# Mutating a nanobody against a ferredoxin-type domain

The surface this nanobody covered was mostly loops, with a few helical residues among them, and it mixed exposed aromatic rings with polar side chains and accessible backbone. It belonged to a 2Fe-2S ferredoxin-type domain-containing protein from Marispirochaeta aestuarii. All structures and binding effects described here came from computer prediction, not from experiments.

Target sequence: MARLTVQPENRSYPLSATVSLLNTLLRNSHPIQHKCGGKTQCGTCRIRILEGSRFLNPVGENELNRLGQENLAAGLRLACQTFAYGDVSIEIPKD

Starting nanobody: QVQLQESGGGLVQAGGSLRLSCAASGRTSSVNDMGWFRKAPGKEREFVAAIRWRGGSTYYADSVKGRFAFSRDNAKNTVYLQMNSLKPEDTAVYYCVAIRYKYDYGDDSKAYFYWGQGTQVTVSS

This is the structural model for those sequences.
């Protein structure tokens, strides 16, 4: 079973490849901002990928537009737009 | 939709090699990744290897890295998994998968997995 690990808390959750990282966090009551309910409009569900980037879906156009190339290069993704079919470790940035 | 047909499984001695093939048909232009997963008895299905369709980058589970090689036929619609230095722990049904992501932002983005029927690989010691 693939797992989503959140640092620095070192909390680990089961991860289904067809469920977004946002919904995985929400289903496990892990706090994360998501003002628009995961629809990409607000860009508040930001996460930073620490490990497992090879398992992620490609960045879509809306995610690129919301985050920009610099944030993507820094490892940021929108949790509502991110899926993984292997183990992933993330952190939730404060800003 | 995408249809996948695996072949190349079989029985092999430990240390041996097999080459799996997966032929894709249907709406293959929308596929983002092709991959192999495996299911052993008493275990959950696990990722083995994938190829990112655009660009051709390959990715491997740590347990198979250096032993398995994923490739694509540029004549199209067929991917291969060369499995070398096989171990009894590699015994599983191997499934080819095509993965398509739909990036709708009006509702939820979605991930679609299209699975083949599977091919049995048995590695005897």
């Amino acid at each position: 079973m693939a797992r989503l690990t959140v640092q620095p808390e070192n909390r680990s959750y089961p991860l289904s490849a067809t469920v977004s990282l946002l919904n995985t966090l929400l289903r496990n009551s892990h706090p994360i901002q998501h003002k628009c309910g995961g629809k990409t409009q607000c860009g508040t569900c930001r996460i930073r990928i620490l490990e497992g980037s090879r398992f992620l879906n490609p960045v879509g156009e809306n995610e690129l537009n919301r985050l920009g190339q610099e944030n993507l290069a820094a490892g940021l993704r929108l949790a509502c737009q991110t899926f993984a079919y292997g183990d992933v470790s993330i952190e939730i940035p404060k800003d | 939709q995408v249809q996948l047909q695996e072949s190349g499984g079989g029985l092999v001695q430990a240390g041996g090699s097999l080459r799996l093939s997966c032929a894709a048909s249907g709406r293959t232009s929308s596929v983002n990744d092709m991959g192999w997963f495996r299911k052993a008895p008493g275990k959950e299905r696990e990722f083995v290897a994938a190829i990112r369709w655009r660009g051709g980058s390959t990715y491997y589970a740590d347990s198979v890295k250096g032993r398995f090689a994923f490739s694509r036929d540029n004549a199209k619609n067929t991917v291969y998994l060369q499995m070398n230095s096989l171990k009894p722990e590699d015994t599983a049904v191997y499934y080819c998968v095509a993965i398509r992501y739909k990036y709708d932002y009006g509702d939820d983005s979605k991930a679609y997995f299209y699975w083949g029927q599977g091919t049995q690989v048995t590695v005897s010691s």

Residues are numbered sequentially along each chain, without an antibody numbering scheme. At the start, binder residues from the framework and all three CDR loops gathered around the target's Tyr85. CDR2 lay beside target Arg54, Leu56 and Pro58, while CDR3 reached from target Ala17 across Phe83 and Gln81 to Asn62. Each variant was compared with the parent sequence, meaning the best design up to that point.

1. Binder Arg52, in CDR2, was changed to Asn. The arginine had hydrogen-bonded to the backbone of target Leu56 and rested against Pro58. The variant ranked far lower, and the model could not place it with confidence. Asparagine can also donate hydrogen bonds, but it was probably too short to reach that backbone.

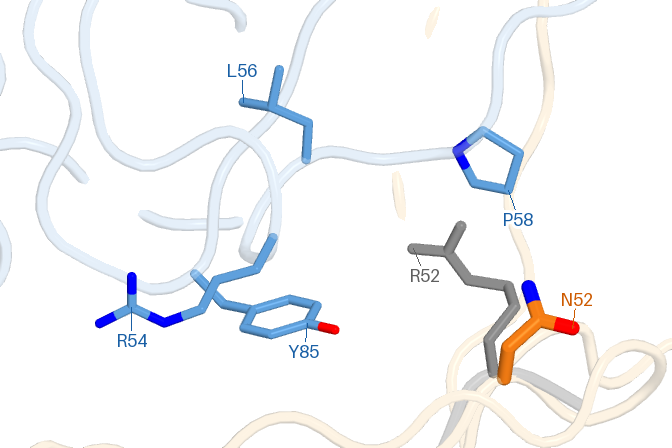
Arg52 to Asn, laid onto the parent's pose near target Leu56 and Pro58, with the old side chain in gray, the new one in orange and target residues in blue. The close-ups each come from a single predicted structure, whose polar contacts are dashed; the text follows the consensus of the predictions, so the two can differ.

2. In CDR3, binder Asp107 only grazed target Gly38 and Lys39. Mutating it to Glu was predicted to diminish binding. The nanobody shifted, leaving Glu107 loosely beside target Leu22, Asn23, Leu26 and His34, and binder Tyr103 lost contact with target Gly60. The charge was unchanged, so the extra length may have disturbed the loop's fit.

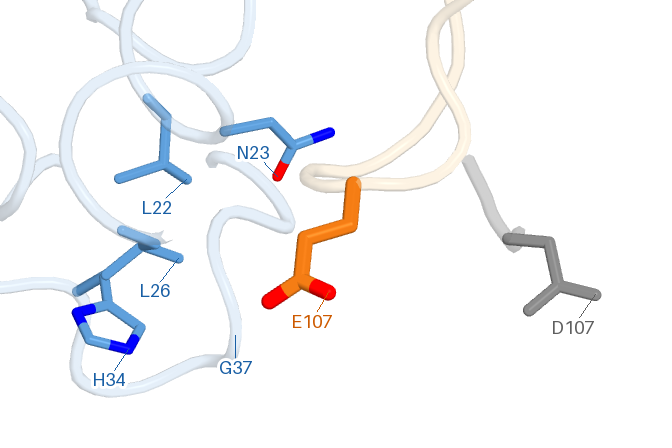
Asp107 to Glu near target Leu22, Asn23, Leu26 and His34, with the parent laid onto the new pose.

3. Binder Tyr101 to Phe removed the hydroxyl from a CDR3 ring that lay against target Asn57, Pro58 and Phe83. This variant came out behind in the prediction. Phenylalanine touched the same residues, so the contacts did not explain the difference.

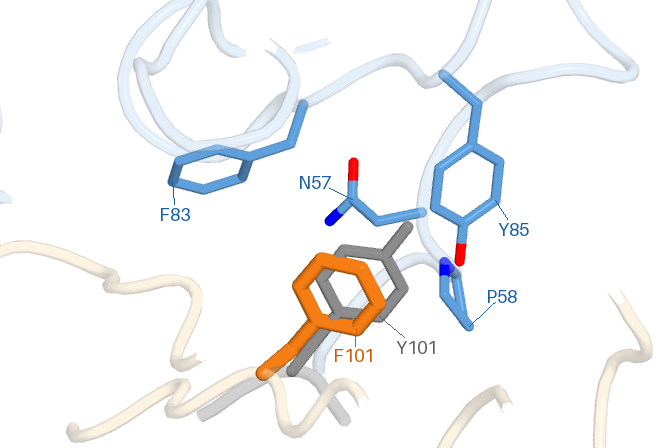
Tyr101 to Phe beside target Asn57, Pro58 and Phe83.

4. Binder Ser109, a CDR3 residue that hydrogen-bonded to target Gln81 and touched Phe83, became Asp. The variant ranked worse, with no reliable docking arrangement. A negative charge may have been costly to bury beside an aromatic ring, and aspartate cannot donate a hydrogen bond as serine can.

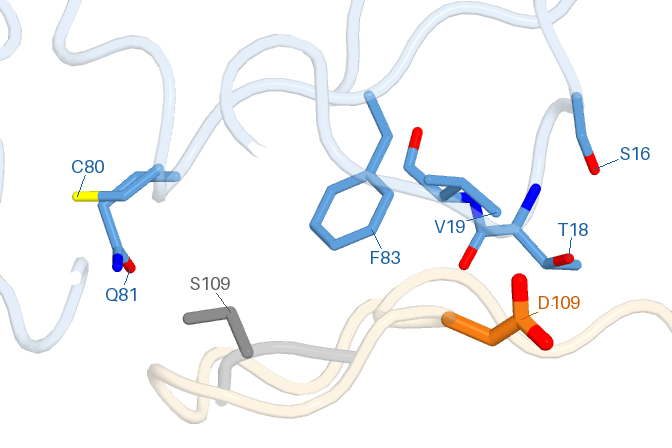
Ser109 to Asp, laid onto the parent's pose near target Gln81 and Phe83.

5. Late in CDR3, binder Phe113 sat against target Ala17, Thr18 and Tyr85. Changing it to Leu was predicted to boost binding, and this variant became the parent sequence. Leucine kept only the Ala17 contact. A slimmer hydrophobic side chain may have let the rest of the interface settle more comfortably.

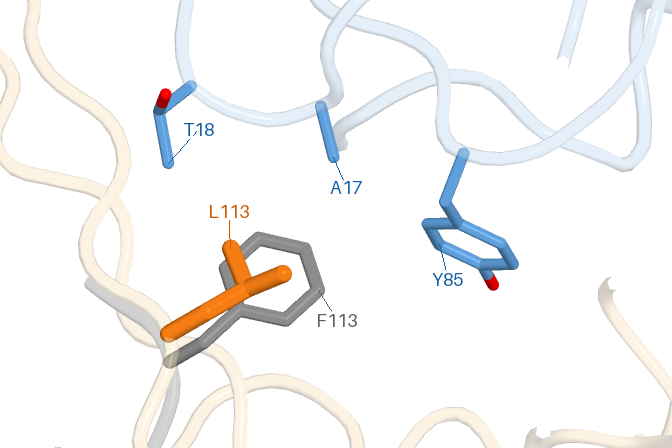
Phe113 to Leu with target Ala17, Thr18 and Tyr85.

6. Binder Ala50 to Val enlarged a CDR2 residue whose methyl group touched target Tyr85. The variant underperformed in silico. Valine still met Tyr85 but found no new partner, which suggested that its branched side chain crowded a space alanine already filled.

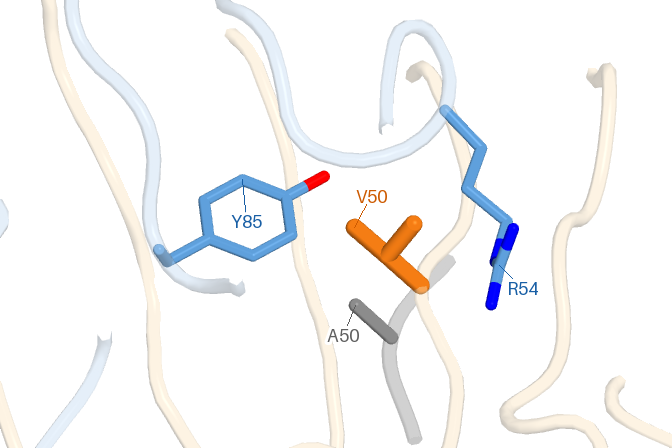
Ala50 to Val near target Arg54 and Tyr85.

7. This variant combined binder Tyr59 to Phe in CDR2 with Asp104 to Tyr, Tyr105 to His and Ser109 to Asn in CDR3. Tyr59 had leaned on target Arg54, Asp104 had brushed Asn62, Tyr105 had rested against Asn62, and Ser109 had met Gln81 and Phe83. The combination ranked higher, and all four mutations were carried forward. Phe59 now touched target Phe55 as well as Arg54, while the Tyr104 backbone and His105 hydrogen-bonded to target Asn62. Asn109 preserved the Gln81 hydrogen bond and the Phe83 contact, and binder Asp33 drew closer to target Tyr85. Any of these changes could have contributed, so none could be credited alone.

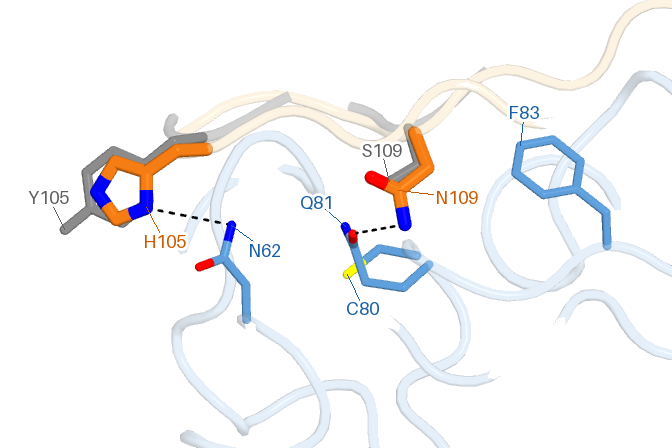
Ser109 to Asn and Tyr105 to His with target Asn62, Gln81 and Phe83.

8. Binder Gly106 to Trp, Asp107 to Ser, Asn109 to Leu and Leu113 to Ile were made together in CDR3. Gly106 had skimmed target Lys39 and Asn62, and Asp107 had skimmed Lys39 and Gln81. Asn109 had hydrogen-bonded to Gln81 and touched Phe83, while Leu113 had met Ala17. The variant came out far behind in the prediction. There were new contacts: Trp106 reached target Gln41 and bonded through its backbone to Asn62, and Ser107 bonded to the Gly38 backbone. However, Leu109 could not hydrogen-bond to Gln81, Ile113 hardly reached the target, and binder Tyr103 traded its bond with target Asn57 for one with Gln81. These losses may have outweighed the gains, though no single mutation could be blamed.

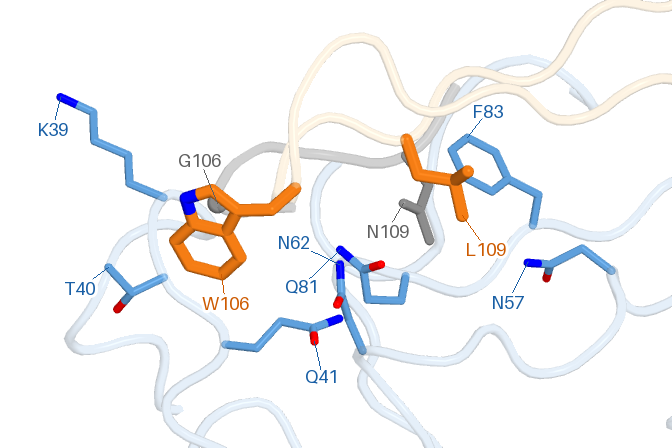
Gly106 to Trp and Asn109 to Leu with target Gln41, Asn62, Gln81 and Phe83.

9. Binder Leu113, which touched target Ala17, was changed back to Phe. The variant ranked much worse. The ring lay against target Thr18 and the whole nanobody shifted. Binder Phe37 gained contact with Thr18, but binder Glu44, Phe47 and Phe59 stopped pressing against target Met1, Phe55 and Arg54, respectively. As in variant 5, a rigid ring seemed a poor fit here.

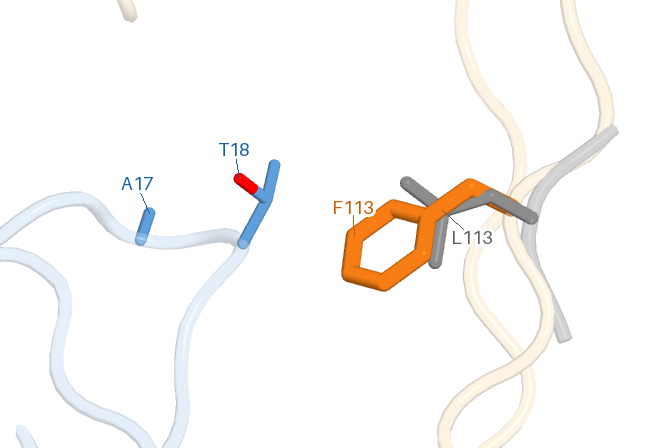
Leu113 to Phe near target Ala17 and Thr18, with the parent laid onto the new pose.

10. Binder Arg52, still hydrogen-bonded to the backbone of target Leu56, was mutated to Ile. A large drop in binding was predicted, and no dependable pose emerged. Isoleucine's hydrocarbon side chain cannot replace that bond, which was the likely cause.

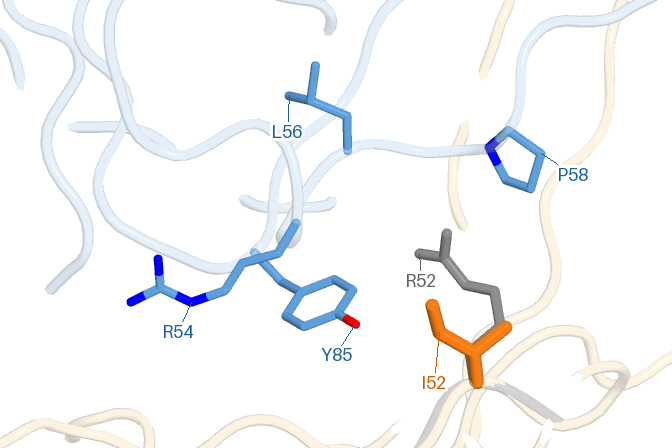
Arg52 to Ile, laid onto the parent's pose near target Leu56 and Pro58.

11. Binder Tyr101 to His, Tyr103 to Arg, Tyr104 to Asp and Asp107 to Asn altered much of CDR3. Tyr101 had covered target Asn57 and Pro58. Tyr103 had hydrogen-bonded to Asn57 and the Pro58 backbone while lying over Pro58 and Gly60. Tyr104 had bonded through its backbone to Asn62, and Asp107 had made only glancing contact with Lys39 and Gln81. The variant underperformed badly in silico, and its placement was uncertain. Losing the tyrosines around Pro58 was a plausible cause, but the mutations were not separated.

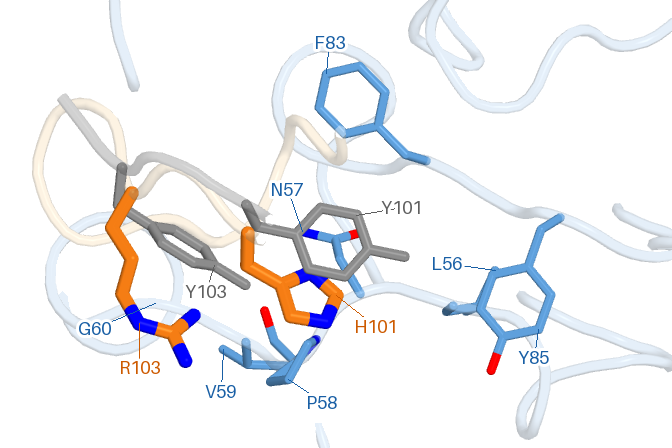
Tyr101 to His and Tyr103 to Arg, laid onto the parent's pose along target Asn57, Pro58 and Gly60.

12. Binder Arg52 to Ser put a small hydroxyl side chain in place of the one bonded to the target's Leu56 backbone. It ranked far lower, again without a trustworthy pose. Together with the Asn and Ile results, this suggested that the position needed both length and a hydrogen-bond donor, which arginine provides.

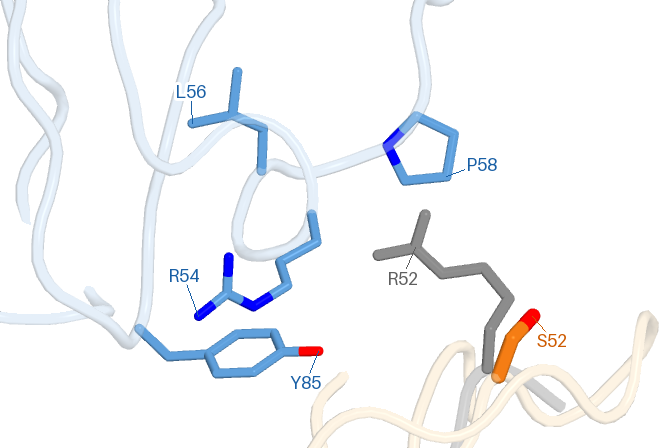
Arg52 to Ser, laid onto the parent's pose near target Leu56 and Pro58.

13. Binder Leu113, resting on target Ala17, became Met. The variant outperformed the parent sequence in silico and replaced it. Methionine only brushed target Ala17 and Thr18, so direct contact did not explain the gain. Its flexible, unbranched chain may have been easier to accommodate. Binder Lys65 also moved away from the like-charged target Arg54, although that had happened in variant 8 too.

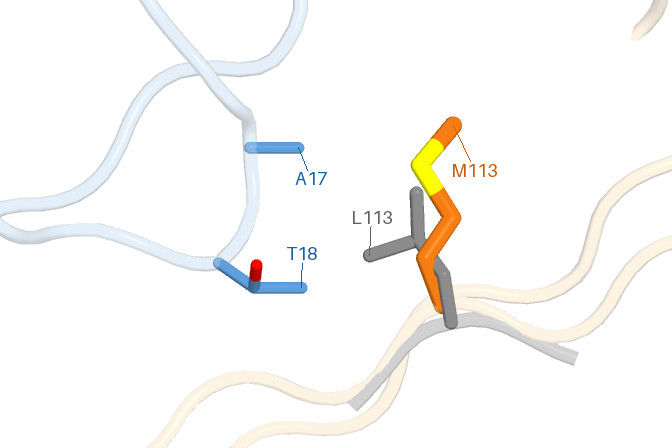
Leu113 to Met beside target Ala17 and Thr18.

14. Binder His105, which hydrogen-bonded to target Asn62, was returned to Tyr. The variant ranked about level with the parent sequence, and histidine was kept. Tyrosine lay against Asn62 without the hydrogen bond, while binder Met113 settled closer to target Ala17. Either ring apparently served at this position.

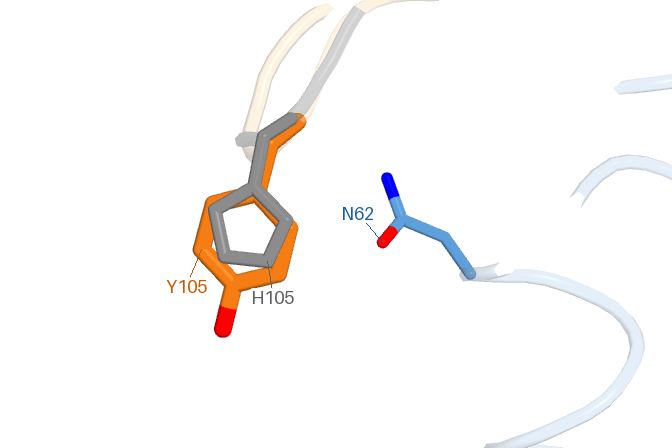
His105 to Tyr beside target Asn62.

15. Binder Tyr104, whose backbone hydrogen-bonded to target Asn62, was changed to Thr. Predicted binding was essentially unchanged, and tyrosine stayed. Threonine made the same backbone bond, which probably explained why the ring was dispensable.

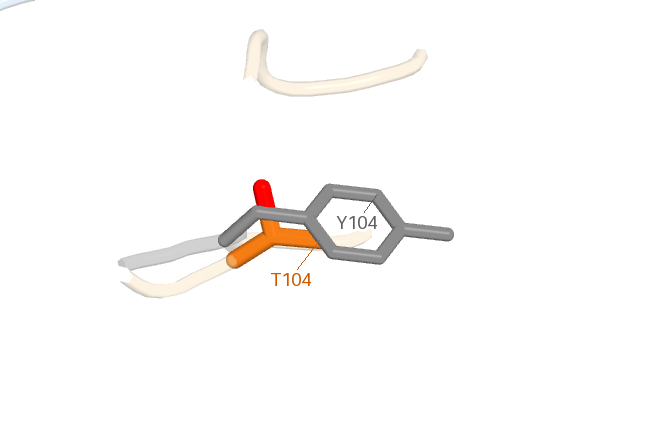
Tyr104 to Thr, with no target residue close enough to be drawn.

16. This variant carried binder Ile99 to Thr, Tyr101 to Asn, Tyr103 to Ile and Asp107 to Leu, all in CDR3. Ile99 had touched target Tyr85, the two tyrosines had engaged the stretch from Asn57 to Gly60, and Asp107 had grazed Lys39. It came out a long way behind in the prediction, which yielded no convincing complex. As in variant 11, both tyrosines were lost, pointing to their importance without isolating it.

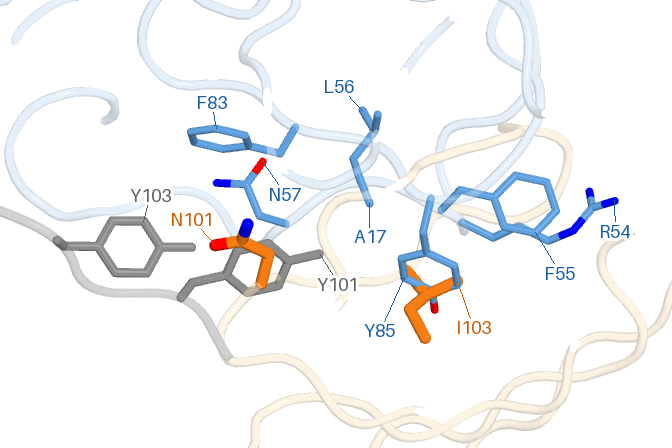
Tyr101 to Asn and Tyr103 to Ile, laid onto the parent's pose near target Asn57, Phe83 and Tyr85.

17. Binder Asn109, hydrogen-bonded to target Gln81, was lengthened to Gln. This was predicted to diminish binding sharply. Gln109 lay against target Gln81 and Phe83 but lost the hydrogen bond, while binder Tyr101 gained contact with Phe83. The extra methylene probably carried the amide out of bonding position.

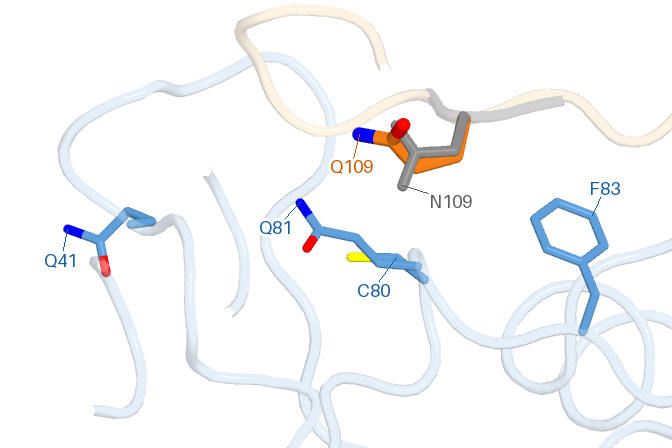
Asn109 to Gln with target Gln81 and Phe83.

The best design was variant 13, which ranked far higher than the starting nanobody and had a confidently predicted interface. Relative to the start, it carried Tyr59 to Phe, Asp104 to Tyr, Tyr105 to His, Ser109 to Asn and Phe113 to Met.

Final nanobody: QVQLQESGGGLVQAGGSLRLSCAASGRTSSVNDMGWFRKAPGKEREFVAAIRWRGGSTFYADSVKGRFAFSRDNAKNTVYLQMNSLKPEDTAVYYCVAIRYKYYHGDDNKAYMYWGQGTQVTVSS

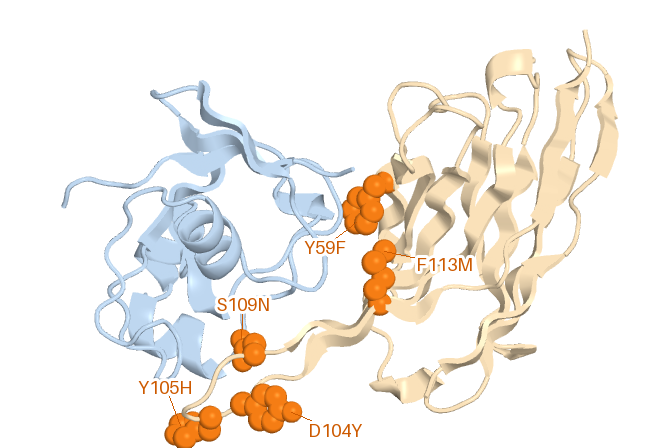
The final complex, with the target in pale blue, the binder in pale orange and the side chains that differ from the start as orange spheres.

Overall, the predictions favored a binder that surrounded target Tyr85 and gripped the loop from Leu56 to Gly60. Binder Asp33 hydrogen-bonded to Tyr85, while Phe47, Ile99 and a small Ala50 enclosed its ring. The target loop called for a long donor at binder position 52, where Asn, Ile and Ser all fell far short of Arg. It also favored Tyr over Phe at 101 and probably Tyr at 103, though that residue was never changed alone.

Target Gln81 was best met by a short, neutral hydrogen-bonding residue at binder position 109, such as Asn or Ser. Near target Ala17, position 113 favored a flexible hydrophobic chain, with Met ahead of Leu and Leu ahead of Phe. Target Asn62 was more tolerant, accepting Tyr or Thr at binder position 104 and His or Tyr at 105. The predictions argued against extra bulk at 50, Glu at 107, a negative charge or longer side chain at 109, and giving up well-placed hydrogen bonds for more surface contact.